Designing a minibinder against S-adenosylmethionine decarboxylase

The target was S-adenosylmethionine decarboxylase from Flavobacteriaceae, possibly a single domain of it.

Target sequence: MEKKLNYTEVQPQMFHYETWVDTANENILKDLLEKIIISSGFTVVSFSEHYFPVKGYTCIWLLAESHVALHTFPEKETSFVQVSSCNSEKLELFKQAPFLNTL

Starting binder sequence: SEKKARKKLKKQFKLLEKLAKKDLERARAYFEYFELLYEFFKMMGASKDFLKMFKRIIKESRRILKEAEKAQ

Predicted starting complex, target first:
């Protein structure tokens, strides 16, 4: 039986979300992101982080079915948040966080 | 706008109410998130009226979680 992407058959699909946040404060963003990750129903598998000399902070949460990345840009007072997940329901809950869309 | 943020926050509060009955761990995570989110909006210079509304949501969320924990 041939699988078809446009029918009711289950198809692996990745959903993506990315946005800018108007702060480079990595401590508050890391904590906010971790809490919304858990409250959205994601399971954290591991966490990695790195402080670049002079410039910025980067971290990534590896999730059971997803990942979340944070990159700060202190000179611009902004940060970039990226999520990829195969679970659209959890991603939609994540996207409802007011700090990710304050406008 | 604060109007959009208020609307999203009220939606998230309703989710906390639902989760408190079904998944207490996620409801607790929502409450901790609300506390951090308040500090975020305060740091970003949100209006006094917005912050007052937010404090009321946090207070009600705490009450809901306390009641859900007693029912466990």

All structures and binding effects described here were predicted by computer, not measured in a laboratory.

The first candidate carried Y30F in the binder's second helix. Y30 had no reliable contacts, because the starting design could not be placed on the target with confidence. The prediction came out about level, and the starting design remained the current lead. F30 lay against target S39, but removing the hydroxyl while keeping the ring was evidently not enough to help.

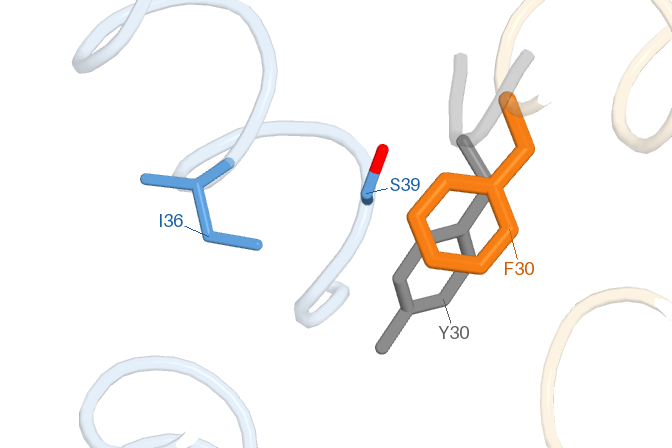
Y30F beside target I36 and S39, with the old side chain in gray, the new one in orange and target residues in blue. Each close-up shows one of several predicted models, with close polar atoms joined by dashes; the text goes by what most predictions agree on, which may be fewer bonds.

L19N replaced a first-helix leucine, also without known target contacts. This candidate came out behind in the prediction, and its placement stayed uncertain. Contacts could not explain the loss, though asparagine generally supports a helix less well than leucine.

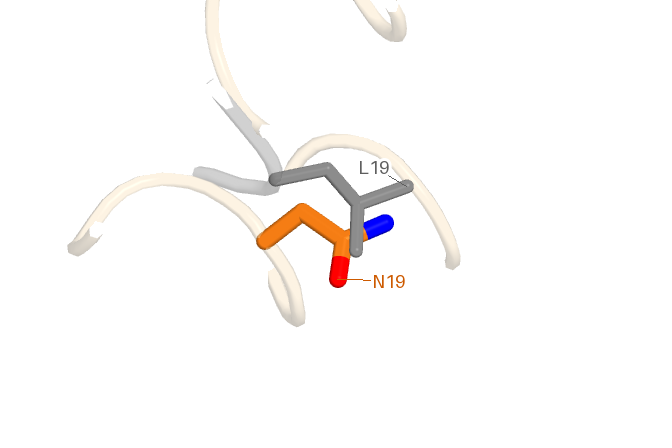
L19N, with the old binder laid onto the new pose and no target residue near enough to draw.

Q12R+A29Q put longer, polar side chains in the first and second helices, where neither original residue had a dependable partner. The pair was expected to hurt. No trustworthy binding arrangement emerged, and neither replacement could be blamed individually.

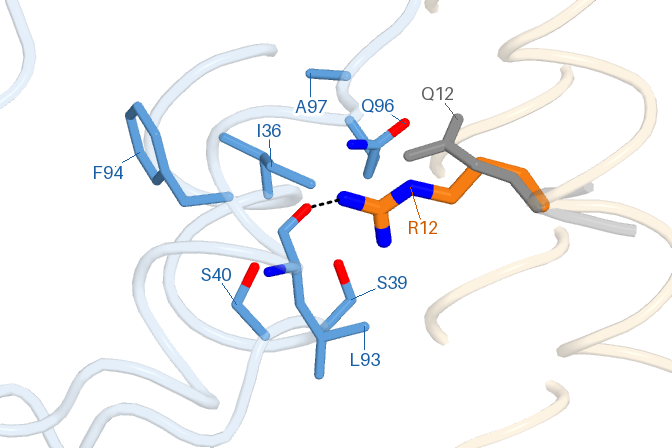
Q12R with target I36, S39, S40, L93, F94, Q96 and A97.

Y30L returned to the tyrosine of the unplaced starting design. The modelled interface improved greatly, and this candidate became the current lead. L30 rested against target S39. Since phenylalanine had reached the same residue without benefit, the gain probably came from shape, with a smaller, branched side chain letting the helix settle where an aromatic ring fitted poorly.

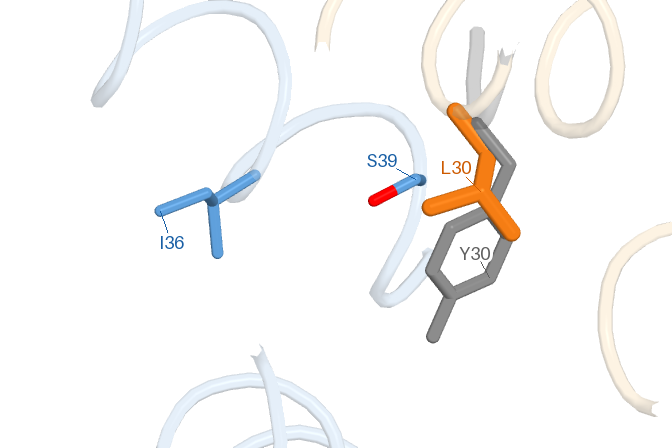
Y30L with target I36 and S39.

K8Q changed a first-helix lysine that leaned on target P98. The modelled interface was essentially unchanged, and K8 stayed. Glutamine kept the proline contact and added a hydrogen bond to target T102, which may have been worth little because water competes for exposed polar groups.

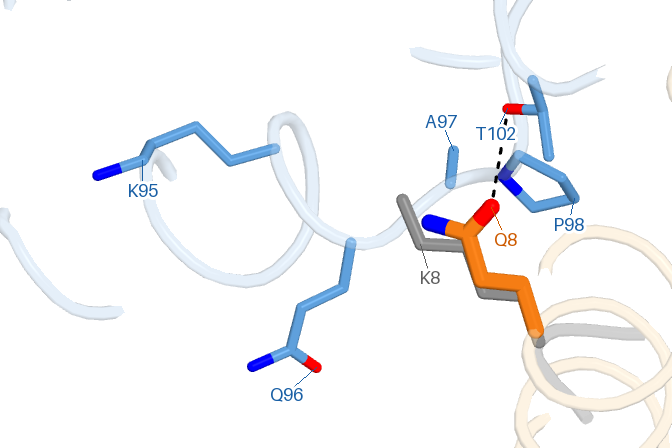
K8Q with target K95, Q96, A97, P98 and T102.

One helical turn along, Q12L replaced a glutamine in contact with target A97. The candidate came out far behind in the prediction. L12 lay against target Q96 and P98 instead, and the distant contact between binder A46 and target L103 disappeared, suggesting that the binder had shifted. This site seemed to suit a slim, neutral polar side chain better than a branched hydrophobic one.

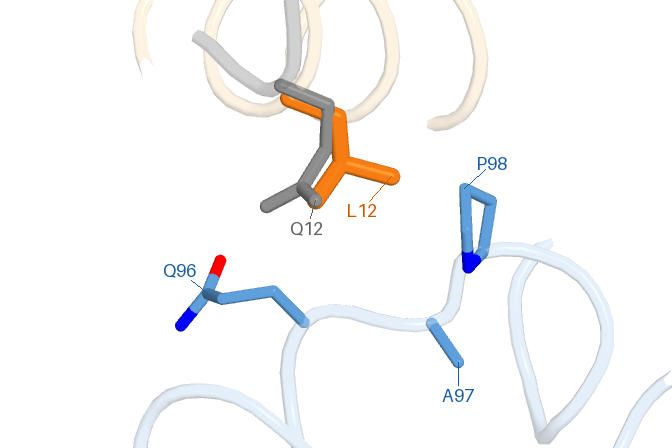
Q12L with target Q96, A97 and P98.

L36I+M44K altered two second-helix residues. Binder L36 sat against target D31 and L32, while M44 only grazed target L103. The modelled interface improved, making this the current lead. Binder I36 kept both contacts and also reached target K35, and K44 formed a hydrogen bond to the backbone of target D22. Either a closer fit along the target helix or the new polar anchor could have been responsible, as neither replacement was tested alone.

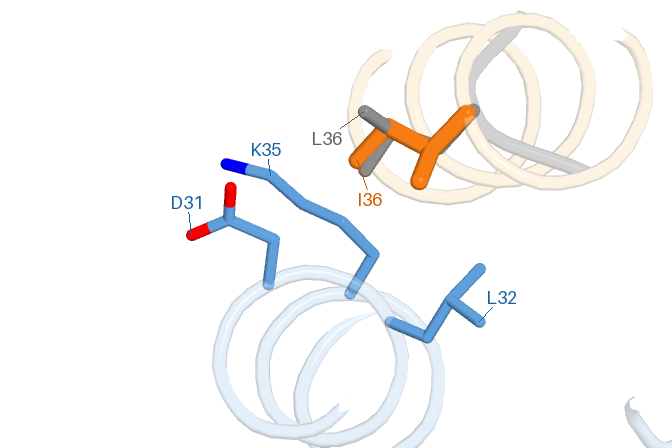
L36I, from L36I+M44K, with target D31, L32 and K35.

In S1N+I36V, the binder's terminal serine had shared a backbone hydrogen bond with target T102, and its I36 had touched target D31, L32 and K35. The pair was expected neither to help nor to hurt, and was not kept. N1 bonded to target L103 instead, again backbone to backbone, which requires no particular side chain. V36 retained all three partners, suggesting that a smaller branched residue could serve there.

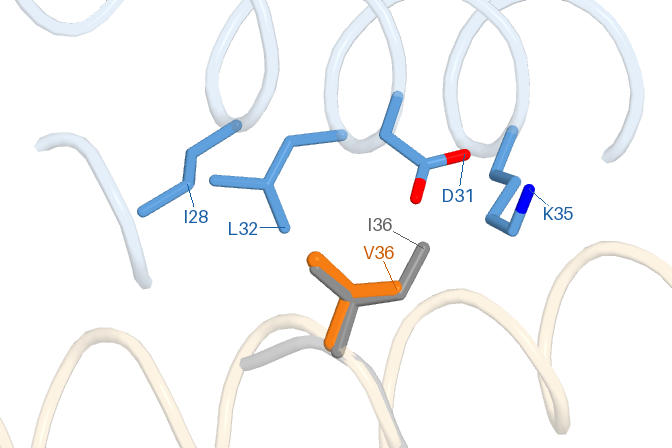
I36V, from S1N+I36V, with target I28, D31, L32 and K35.

K8Q was then tried on the current lead, where K8 still met target P98. Once more the prediction was about even. Q8 again touched the proline and hydrogen-bonded to target T102, so on both backgrounds an added bond brought no clear advantage.

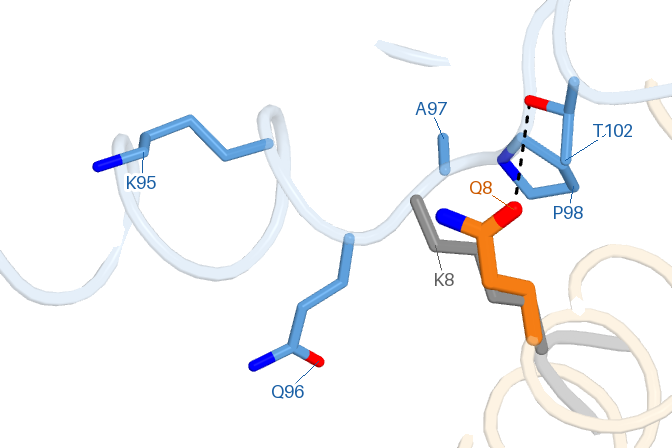
K8Q on the L36I+M44K background, with target K95, Q96, A97, P98 and T102.

L15M replaced a first-helix leucine that just brushed target L93. The modelled interface neither improved nor deteriorated, so L15 stayed. The longer, more flexible methionine made fuller contact with target L93, but perhaps paid for that reach by losing freedom of movement.

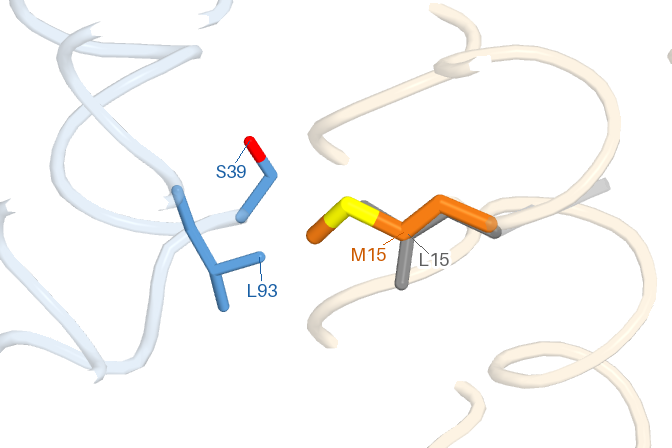
L15M with target S39 and L93.

R26E+F50I changed residues far apart on the interface. R26, in the second helix, hydrogen-bonded to the backbone of target S39 and lay against target S39 and G41. F50, in the third helix, contacted target L103. Together the replacements were expected to hurt badly, and the binder could no longer be placed reliably. Glutamate cannot donate a hydrogen bond to a backbone carbonyl as arginine can, and losing the phenylalanine ring might have disturbed the binder's own core. Either could have caused the drop.

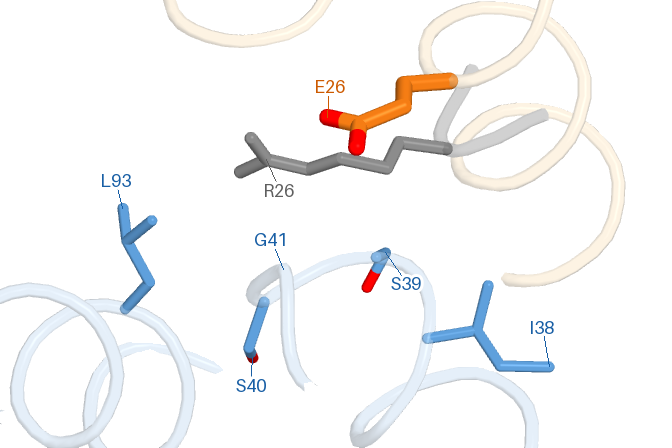
R26E, from R26E+F50I, with target I38, S39, S40, G41 and L93.

L15I revisited the leucine at the fringe of target L93. It came out level with the current lead in the prediction and was set aside. I15 lightly touched target L93 and Q96, while binder Q12 gained a hydrogen bond to the backbone of target Q96 and contact with target A97. Position 15 appeared tolerant of similarly sized hydrophobic residues.

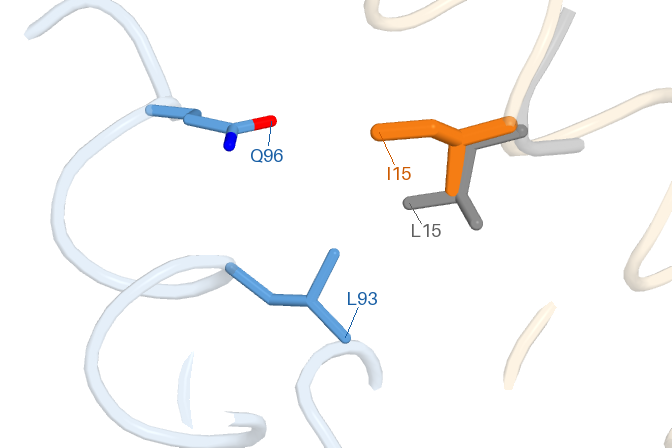
L15I with target L93 and Q96.

F41Y added a hydroxyl to a second-helix ring that rested on target L100 and L103. The modelled interface held steady, and F41 was retained. Y41 kept the contact with target L103, lost that with L100 and hydrogen-bonded to the backbone of target F99. The polar gain and the hydrophobic loss may have cancelled.

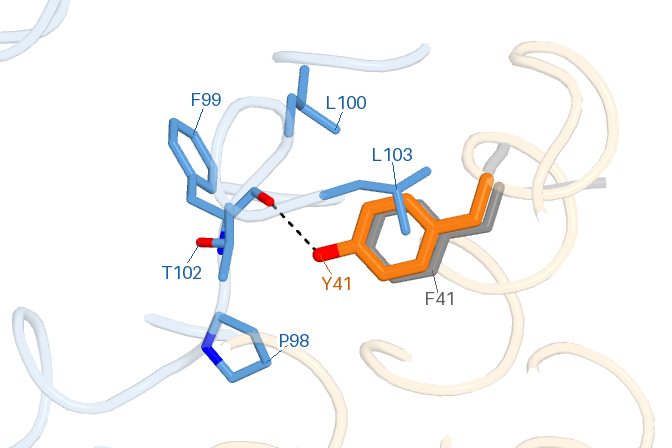
F41Y with target P98, F99, L100, T102 and L103.

E25K reversed the charge of a second-helix residue that skimmed target I38. No appreciable effect was predicted, and the current lead stood. K25 made firmer contact with that isoleucine, presumably through its carbon chain, but charge seemed to matter little at this edge.

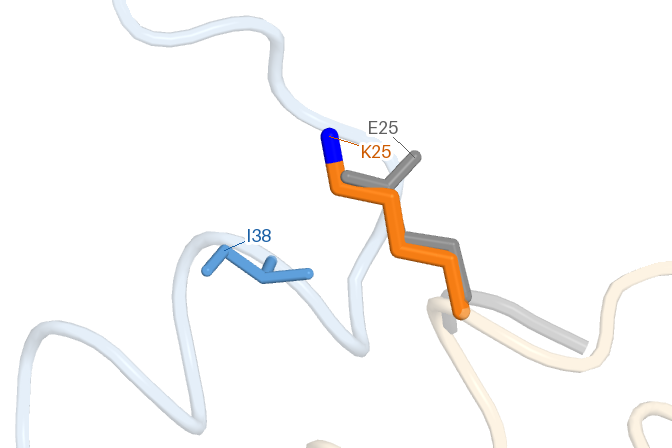
E25K with target I38.

L37A shortened a second-helix leucine that pressed against target L32 and P98. The candidate came out ahead in the prediction and became the current lead. A37 itself kept only a faint contact with target L32. Elsewhere, however, binder Q12 gained hydrogen bonds to the backbone of target L93 and Q96, and binder L15 settled against target L93. The leucine had probably acted as a wedge, and trimming it let the first helix sit more closely.

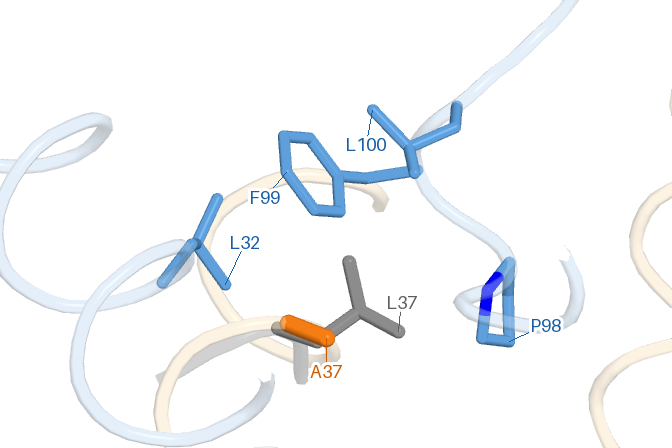
L37A with target L32, P98, F99 and L100.

L9A+L30M replaced binder L9, which lay on target P98, and binder L30, which lay on target S39. The modelled interface deteriorated, and the pair was dropped. A9 scarcely reached the proline, while M30 still met the serine. Binder A29 gained contact with target K35. Binder Y33 picked up target S39 but lost both its packing and its backbone hydrogen bond with target F99, and binder Q12 lost its bond to target Q96. The binder seemed to have slid away from the target's F99 loop, though which replacement moved it was unresolved.

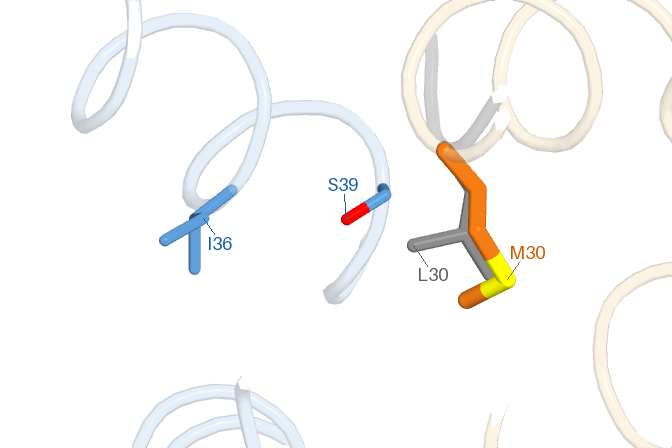
L30M, from L9A+L30M, with target I36 and S39.

The best design overall carried Y30L+L36I+L37A+M44K. It came out far ahead of the starting design in the prediction, with a confidently modelled interface.

Final binder sequence: SEKKARKKLKKQFKLLEKLAKKDLERARALFEYFEIAYEFFKMKGASKDFLKMFKRIIKESRRILKEAEKAQ

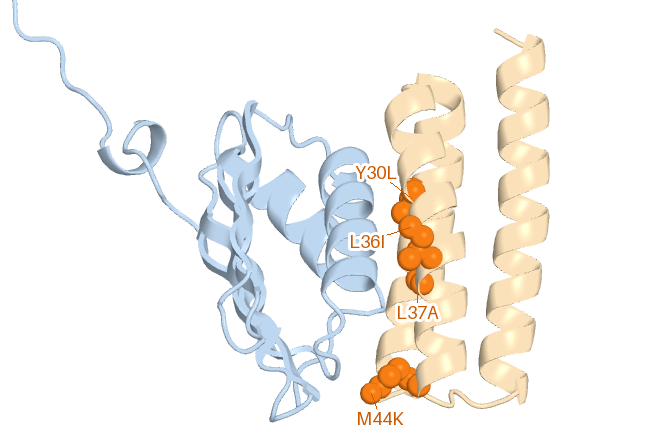
The final complex, with the target in pale blue, the binder in pale orange and the side chains that differ from the start as orange spheres.

The predictions favored a binder whose second helix covered the target's I28 to S39 helix and the neighboring P98 and F99. Binder Y33 was central, touching target L32, K35, I36, A97, P98 and F99 and hydrogen-bonding to the F99 backbone. Binder I36 and F40 covered target I28 and L32, and binder F41 met target P98 and F99. Y33 and F40 were never varied, so their importance was inferred from contacts. The first helix added K8 and L9 against target P98, and L15 against target L93.

Around this hydrophobic center, the models favored side chains able to hydrogen-bond to the target's backbone: binder K8 to target K95, Q12 to L93 and Q96, R26 to S39, and K44 to D22. Binder E32 also formed a salt bridge with target K35.

The clearest predicted preferences were for leucine at binder position 30, alanine at 37 and glutamine at 12. They argued against an aromatic ring at 30, leucine at 37 or 12, asparagine at 19, and the pairs Q12R+A29Q, R26E+F50I and L9A+L30M. Positions 8, 15, 25 and 41 tolerated the replacements tried, and extra contacts there brought no predicted gain. Overall, the predictions favored side chains sized to let both helices sit close to the target.